Mutating a nanobody against a ribonuclease P protein

A phenylalanine on a helix near the target's N-terminus is the landmark of this site, a greasy ring among charged neighbours. The target is the ribonuclease P protein component from Candidatus Wildermuthbacteria, and the binder is a 120-residue nanobody. All the structures and binding outcomes here come from computation, and none has been measured.

Target sequence: MLPKAYRLSRETDFRAVLKEHKGFREDGLFLKAKKKSGHSLRFGIVVGKNVSLRATKRNRFRRVVSEALQKKLLEIKEGYDAVLIALPKAELKSLAEAEAVLEKLLRKASLLKHNP

Starting nanobody: EVQLVESGGGLVQPGGSLRLSCTTSTSLFIFLPFGWYRQAPGKQRELVASITAGGDTNYADSMKGRFTISRDNARNTVFLEMNNLTTEDTAVYYCNAELPIGRYGKLNYWGQGTQVTVSS

A model of the two together, with the target as the first chain:
């Protein structure tokens, strides 16, 4: 579970991120991100019924993505609000799979700190 | 940003047909369920039809058999086919999309509407 400081919590924050023009897709995830002043980093994770009609499956998907994000927090550029949306019928069967997908996705979005 | 633009309204004779379109350039289209609503003068806005992101449809009882909602993900467009129109169908028709964001609520998006007038 992401620490509270790293979570989007307000409808207006979600709306602001989702207004961004560019979106990035990798396997089962879609990402939009908004540059912010300062050093905060916050994520929202959206898993809709188009992934599964079963709430338990949606919650598991959200939990796996949240755990994968938590493991990568130190590798991600500060100063962003971001929203991750699960694609229709998306499946992430393991934490390792989620970490791999997130790595590729964050790289496409230029959100990873560069290796010097 | 999510902007919804309706088109295809106009003047038509009773018994006629119209096809309404709702377009958007948003990259969110494939995630969004859509609905068509209408509002006649002096009446409350009412649901006409809805379609989920996965393509499942729902219709208000009075519209069944006459109206068809569909979506084209390649064109980022939702359609409402209206057949056997009567003067009772005269209204402004609005496109709506919703994005649930869990316990934090949902985001609603509305178009500006397109006028449909059924008159001889």
């Amino acid at each position: 579970m992401l620490p509270k400081a790293y979570r989007l919590s307000r409808e207006t924050d979600f709306r602001a991120v989702l207004k961004e023009h560019k979106g990035f897709r990798e396997d089962g995830l879609f990402l939009k991100a908004k540059k912010k002043s300062g050093h905060s980093l916050r994520f929202g994770i959206v898993v809709g019924k188009n992934v599964s009609l079963r709430a338990t499956k949606r919650n598991r998907f959200r939990r796996v993505v949240s755990e994968a994000l938590q493991k990568k927090l130190l590798e991600i550029k500060e100063g962003y609000d971001a929203v991750l949306i699960a694609l229709p019928k998306a499946e992430l069967k393991s934490l390792a799979e989620a970490e791999a997908v997130l790595e590729k996705l964050l790289r496409k979005a230029s959100l990873l700190k560069h290796n010097p | 940003e999510v902007q919804l633009v309706e088109s295809g309204g106009g003047l038509v004779q009773p018994g006629g047909s119209l096809r309404l379109s709702c377009t958007t350039s948003t990259s969110l289209f494939i995630f969004l369920p859509f609905g068509w609503y209408r509002q006649a003068p002096g009446k409350q806005r009412e649901l006409v039809a809805s379609i989920t992101a996965g393509g499942d449809t729902n219709y208000a009882d009075s519209m069944k058999g006459r109206f068809t909602i569909s979506r084209d993900n390649a064109r980022n467009t939702v359609f409402l086919e209206m057949n056997n129109l009567t003067t009772e169908d005269t209204a402004v028709y609005y496109c709506n999309a919703e994005l649930p964001i869990g316990r934090y609520g949902k985001l609603n998006y509305w178009g500006q509407g397109t006028q449909v007038t059924v008159s001889s």

Numbering runs sequentially along each chain, with no antibody scheme. That phenylalanine is target F14, and its helix also carries E11, R15, L18 and K19. Nearby strands present target F30, K32, V46 and I85, with L87 and P88 in a loop beyond. At the start, the binder's CDR3 lies against the helix and its CDR1 against the strands.

1. The first mutant combines I30W, F31Y and G54N. Binder I30 grazes target R25, L87 and P88, while F31 rests on target F30, I85, L87 and P88; G54 in CDR2 has no steady partner. With these mutations, the binder is predicted to underperform the starting design. No reliable pose emerges, so there are no contacts to explain the loss.

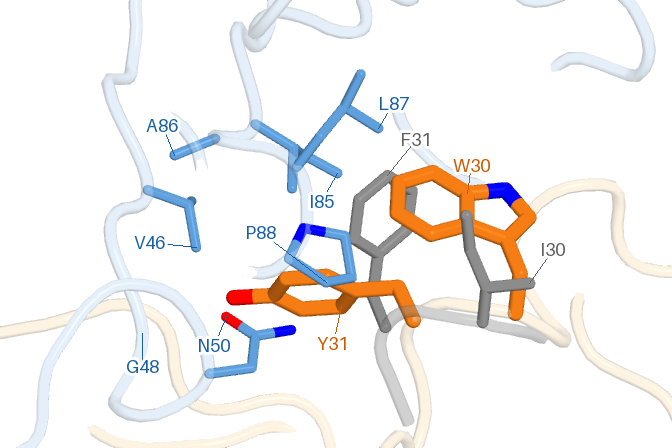
Binder F31Y and I30W near target V46, I85, L87 and P88, with old side chains gray, new ones orange and target residues blue. Dashes in these pictures mark polar contacts in a single prediction; the discussion ignores those that don't recur across predictions.

2. I30W is paired with N108T. Binder I30 skims target R25, L87 and P88, and N108 in CDR3 only brushes target R15. The pair renders the binder less sticky in the model than the start. Its placement is uncertain, and the cost cannot be assigned to either mutation.

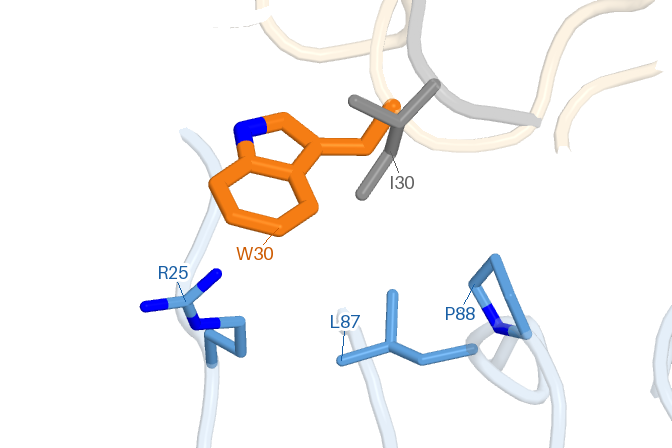
Binder I30W with target R25, L87 and P88.

3. Next come S27L, I30R and R103Q. Binder S27 hydrogen-bonds to target K32, I30 sits at the edge of the site, and R103 lies near the like charge of target R7. Predicted recognition is poorer than for the start. There is no dependable pose, but leucine cannot make the serine's hydrogen bond, which may outweigh any relief of repulsion.

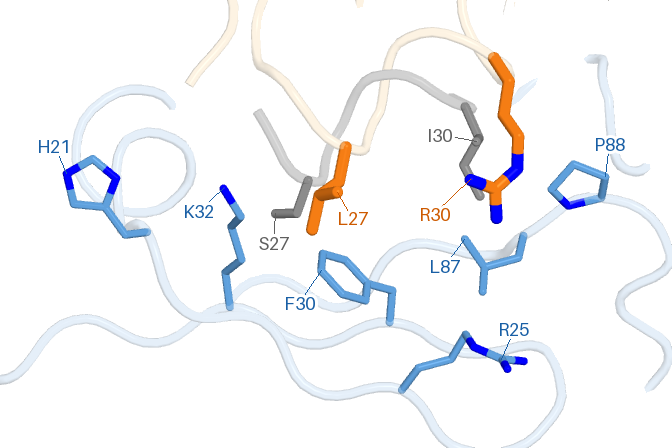
Binder S27L and I30R with target R25, F30, K32 and L87.

4. I101W and L107Y enlarge two CDR3 side chains. Binder I101 lies on target E11 and F14, and L107 on those residues and R15. This mutant's computed standing is far below the start. It finds no convincing pose; perhaps two large rings cannot fit against the helix where the aliphatic residues did.

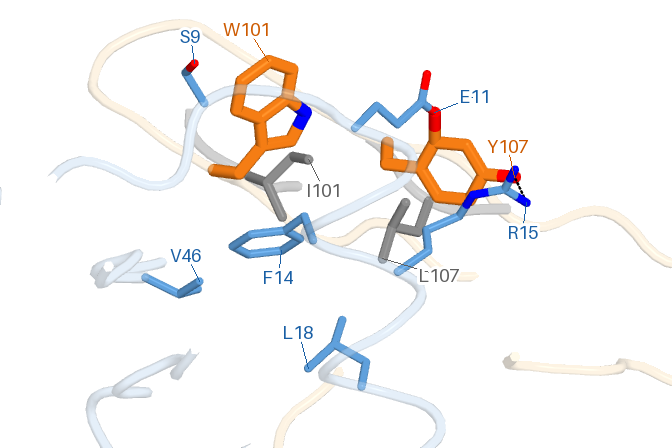
Binder I101W and L107Y with target E11, F14, R15 and L18.

5. I30L and F31L put leucines side by side in CDR1. Binder I30 makes only glancing contact, whereas F31 covers target F30, I85, L87 and P88. The mutant is expected to bind less strongly than the start. Losing the ring's broad surface is a plausible cause, though no trustworthy pose supports it.

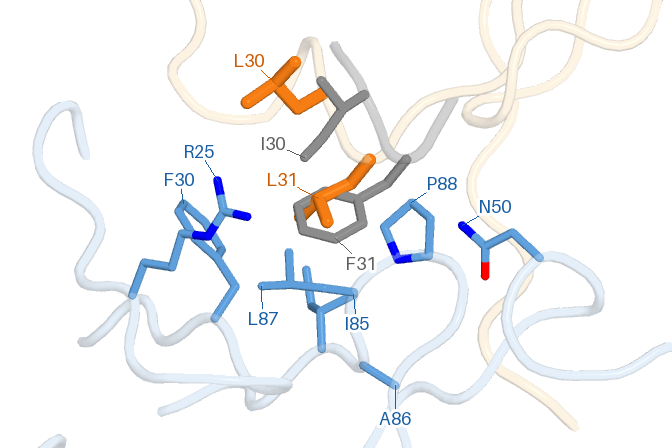
Binder F31L and I30L with target F30, I85, L87 and P88.

6. This mutant carries S27A, I30V, P100K and R103F. Binder S27 bonds to target K32 and R103 is near target R7, while I30 and P100 just reach the target's L87 region and V46, respectively. Computationally, it compares unfavorably with the start. The pose is unresolved, and the lost serine hydroxyl is only one suspect.

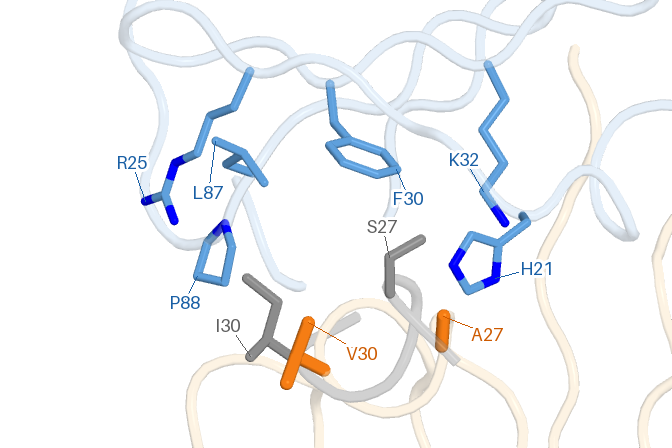
Binder S27A and I30V with target R25, F30, K32 and L87.

7. S27A returns with F31W and N108L. The original residues supply the bond to target K32, the packing around target I85 and a light touch on target R15. With this set included, the binder should trail the start, according to the model. It cannot be placed with confidence, so whether tryptophan fits at binder position 31 stays open.

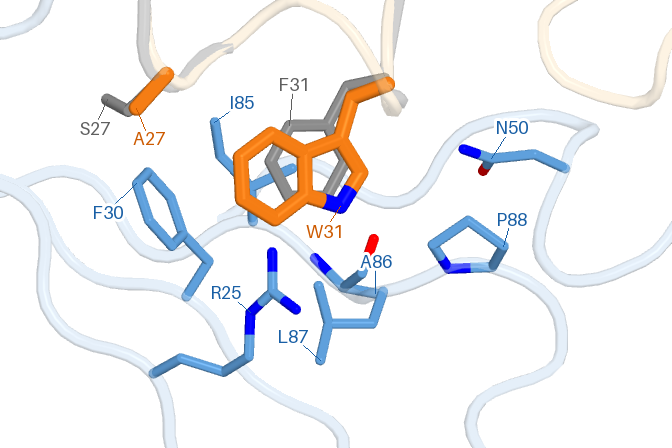
Binder F31W and S27A, laid onto the earlier design's pose, with target F30, I85, L87 and P88.

8. L28I, F31Y and L107F are all fairly conservative. Binder L28 leans on target L18 and K32, F31 on the patch around target I85, and L107 on target E11, F14 and R15. Together they make the binder less sticky than the start in the prediction. No firm pose is available to say why.

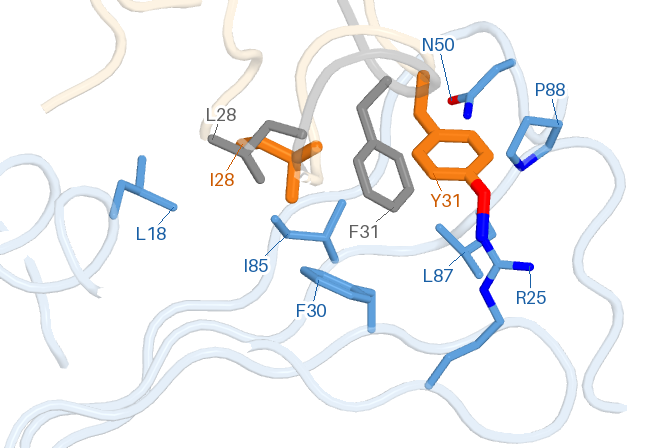
Binder F31Y and L28I with target L18, F30, I85 and L87.

9. S27L is joined by P100W and I101V. Binder S27 bonds to target K32, P100 grazes target V46, and I101 meets target E11 and F14. Modelled recognition is far poorer than for the start. The pose is indeterminate, but replacing proline with tryptophan while trimming its neighbour could disturb how CDR3 meets the helix.

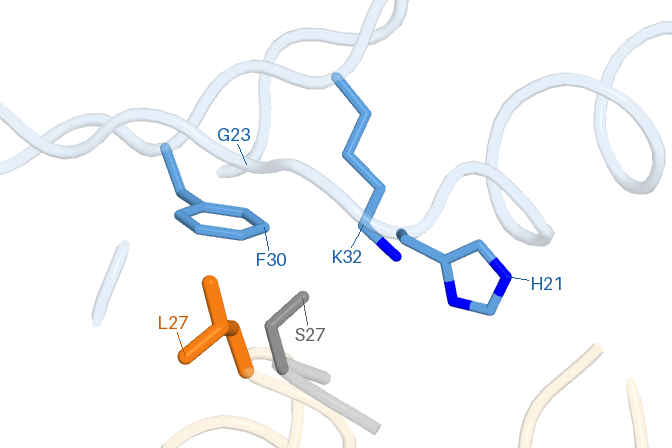
Binder S27L with target H21, G23, F30 and K32.

10. Y104L and Y109R replace two CDR3 tyrosines. Binder Y104 rests on target S9 and F14, and Y109 brushes target R15. The mutant is predicted to rank below the start. With no secure pose, I can only suggest a lost aromatic contact or repulsion between the new arginine and target R15.

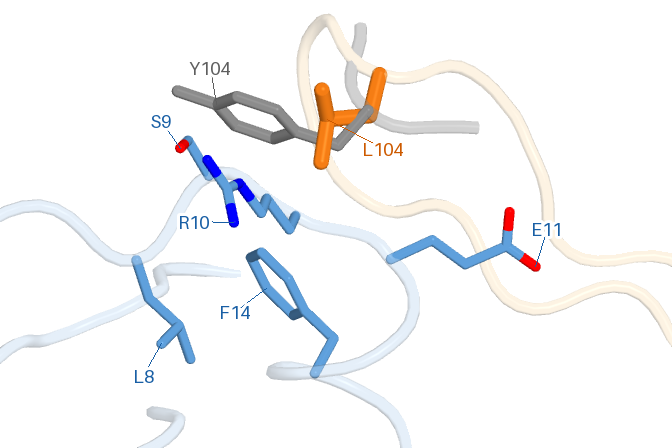
Binder Y104L with target S9, R10, E11 and F14.

11. L28M comes with L107T and N108Y. Binder L28 contacts target L18 and K32, L107 lies over target E11, F14 and R15, and N108 just reaches R15. Computed binding is weaker than for the start, which remains the best design so far. The pose is again unreliable; threonine may offer the helix too little hydrophobic surface.

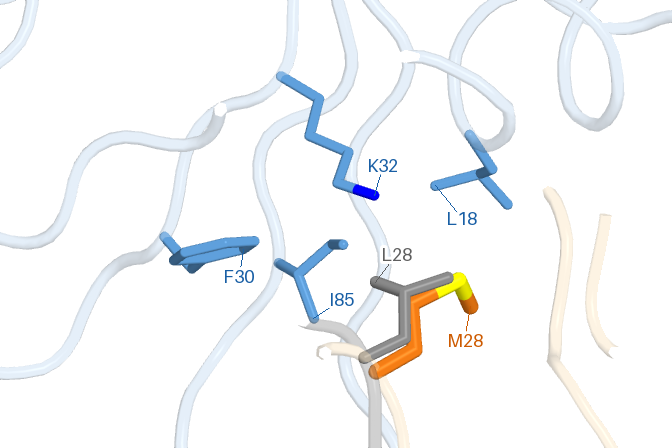
Binder L28M with target L18, F30, K32 and I85.

12. L28I and I30W are now combined with L99F. Binder L28 sits on target L18 and K32, I30 skims target R25, L87 and P88, and L99 in CDR3 scarcely reaches target L18 and V46. Computationally, this mutant compares far more favorably than the start, and it becomes the best design so far.

Binder W30 spreads over target F30, I85, L87 and P88, F99 meets target L18, V46 and I85, and I28 touches target F30 and K32. Binder F31 gives up target F30 and L87 for V46 and G48. In CDR3, N108 gains a backbone hydrogen bond to target R15, and Y104 leaves target F14. The rings probably cover the hydrophobic strand surface more fully. Since I30W and L28I each appeared in losing mutants, L99F or the combination may be what matters, but nothing isolates it.

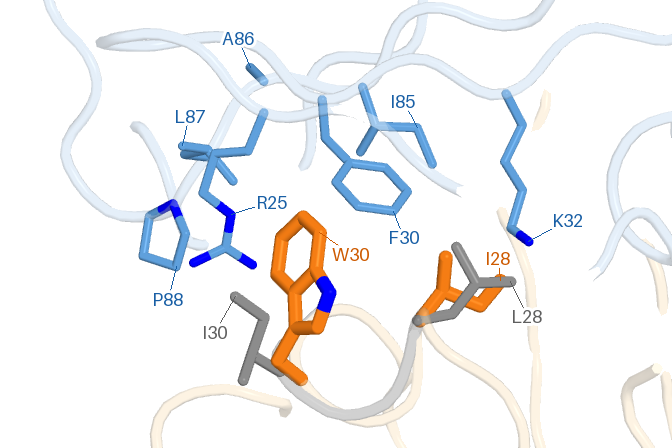
Binder I30W and L28I with target F30, K32, I85, L87 and P88.

13. Onto that design go P33A, G54N, G105R and N108T. Binder P33, G54 and G105 have no steady partners, and N108 makes its backbone bond to target R15. With these included, the binder is predicted to outbind the best design so far, and all four are kept.

Binder N54 lies against target N50 and hydrogen-bonds to the backbone of target K49, while R105 bonds to the backbone of target S9. T108 preserves the bond to R15, and A33 stays out of contact. Binder I28 trades target F30 for L18, Y104 leaves target S9, and R103 is no longer close to target R7. New polar contacts at the rim and less repulsion could both contribute.

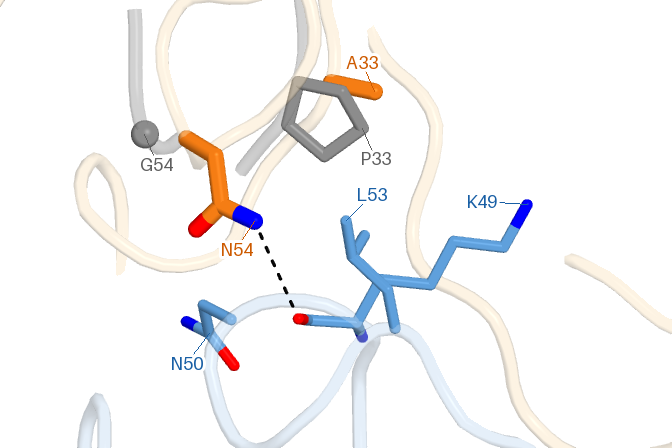
Binder G54N and P33A with target K49, N50 and L53.

14. F31Y is made alone. Binder F31 now lies on target V46, G48, N50 and I85. The mutation renders the modelled binder stickier than the best design so far and is carried forward. Y31 retains V46, G48 and I85 but drops N50; binder W30 adds target A86, and I101 loses target E11. No new hydrogen bond explains the gain. Tyrosine may suit the ring's shifted position beside the loop, and its earlier losses came with other mutations and a different background.

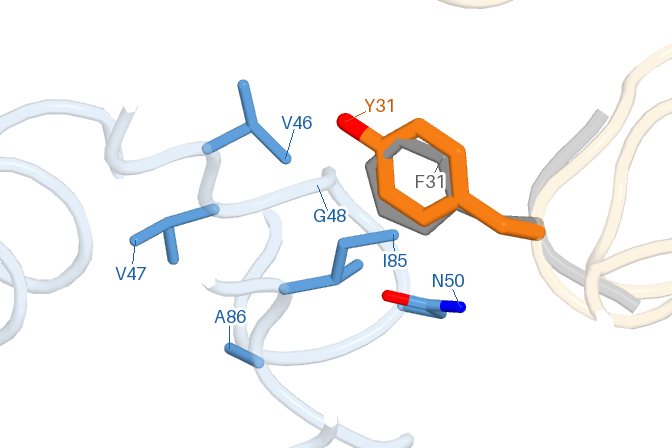
Binder F31Y with target V46, G48, N50 and I85.

15. L107D is also a single mutation, at the binder leucine lying on target E11, F14 and R15. Predicted recognition is far poorer than for the best design so far. No credible pose remains. Aspartate might have paired with R15, but it probably pays more for removing the hydrophobic cover from F14 and bringing a negative charge near E11.

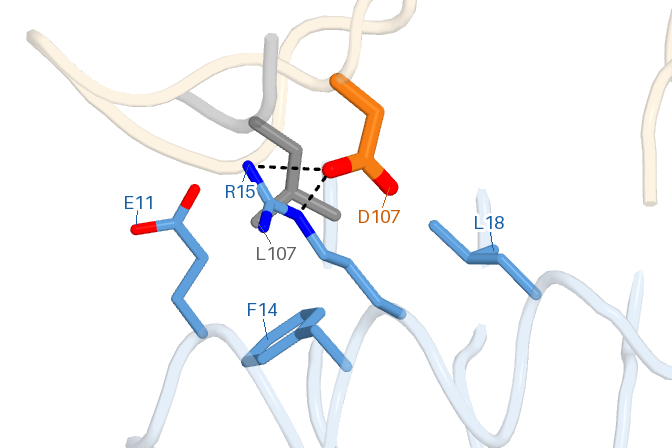
Binder L107D with target E11, F14, R15 and L18.

16. This mutant has S27E, Y31R, N54G and R105K. Binder S27 bonds to target K32, Y31 covers target V46, G48 and I85, N54 touches target N50, and R105 bonds to the backbone of target S9. Its computed standing is far below the best design so far.

Binder E27 gains a salt bridge to target K32 and contact with target F30, and K105 keeps the bond to S9. Binder I101 regains target E11 as I28 leaves K32. However, R31 holds only I85, and G54 has no steady contact. The losses at these two positions likely outweigh the salt bridge.

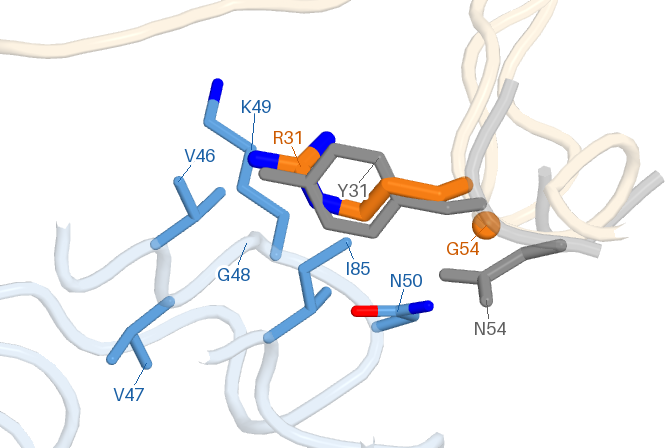
Binder Y31R and N54G with target V46, G48, K49, N50 and I85.

17. I101R and L107W alter the binder residues on target F14, of which L107 also touches target E11 and R15. The mutant is expected to bind far less strongly than the best design so far. It has no well-defined pose. As in mutant 4, longer or bulkier side chains may crowd the helix, though the two positions cannot be separated.

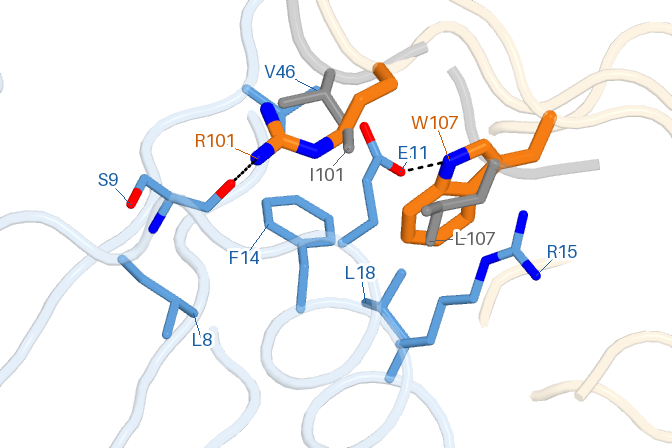
Binder L107W and I101R with target E11, F14, R15 and L18.

18. S27D is paired with P100S. Binder S27 hydrogen-bonds to target K32, and P100 grazes target V46. Computationally, the pair compares favorably with the best design so far, and both are kept.

Binder D27 forms a salt bridge with target K32, bonds to the backbone of target G23 and touches target F30, while S100 still only grazes V46. Binder W30 gains a backbone bond to target N50, N54 bonds to the backbone of target K49 again, and I28 leaves K32. The carboxylate is the more visible explanation, but releasing the proline could also help CDR3 settle.

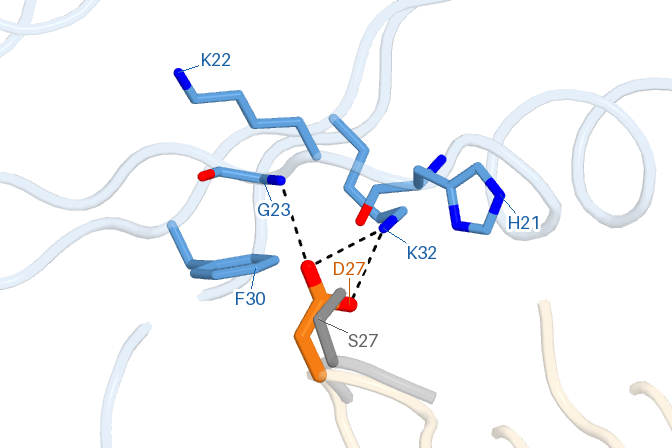
Binder S27D with target H21, G23, F30 and K32.

19. Y31L comes with A53Q. Binder Y31 covers target V46, G48 and I85, and A53 in CDR2 brushes target N50. With these included, the binder is predicted to fall far short of the best design so far.

Binder L31 reaches only I85, and Q53 still only brushes N50. Binder D27 loses target G23 and F30, and I28 also loses F30, although framework E1 gains a salt bridge to target K19. Without the ring, CDR1 seems to sit less snugly, which fits the other mutants lacking an aromatic residue here.

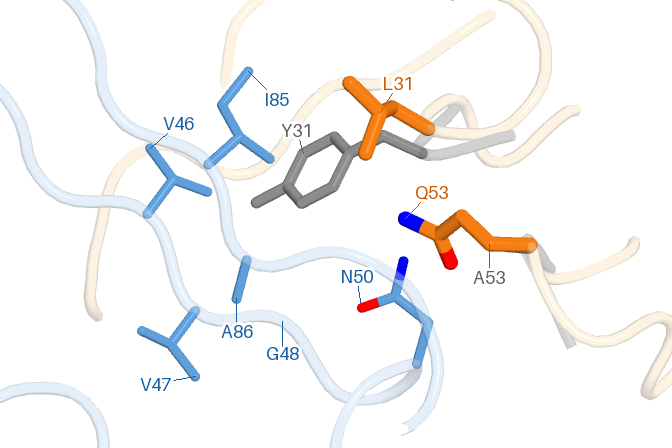
Binder Y31L and A53Q with target V46, G48, N50 and I85.

The best design overall is mutant 18, carrying S27D, L28I, I30W, F31Y, P33A, G54N, L99F, P100S, G105R and N108T. It is predicted to bind far better than the start, and its interface is modelled with confidence.

Final nanobody: EVQLVESGGGLVQPGGSLRLSCTTSTDIFWYLAFGWYRQAPGKQRELVASITANGDTNYADSMKGRFTISRDNARNTVFLEMNNLTTEDTAVYYCNAEFSIGRYRKLTYWGQGTQVTVSS

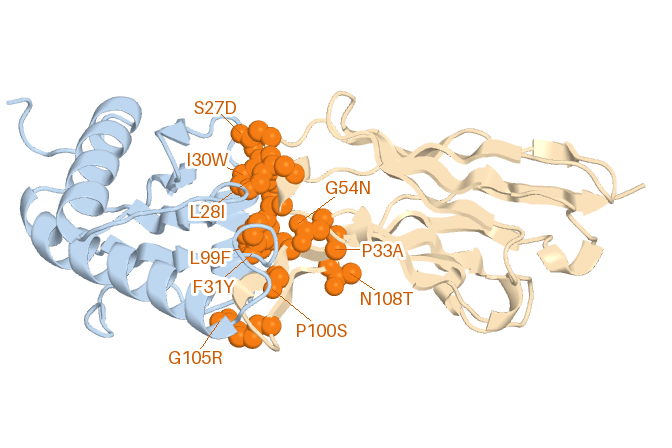
The final complex, with the target pale blue, the binder pale orange and side chains that differ from the start as orange spheres.

For this target, the predictions favor aromatic cover over the hydrophobic strands and adjoining loops. Binder W30 takes target F30 and I85 through P88, Y31 takes V46, G48 and I85, and F99 bridges L18, V46 and I85, with I28 alongside on target L18 and F30. Only the tyrosine's benefit was shown on its own. Against target F14, they favor moderate aliphatic side chains, binder I101 and L107.

At the rim, the favored design uses polar partners: an acid at binder 27 for target K32, N54 for the target K49 backbone, and R105 for the target S9 backbone. Binder T108 and Y109 hold target R15, and E1 holds target K19. The predictions argue against aspartate at binder 107, enlarging 101 and 107 together, and losing the ring at 31. They also favor judging mutations in context, since several in the final design first appeared in losing combinations.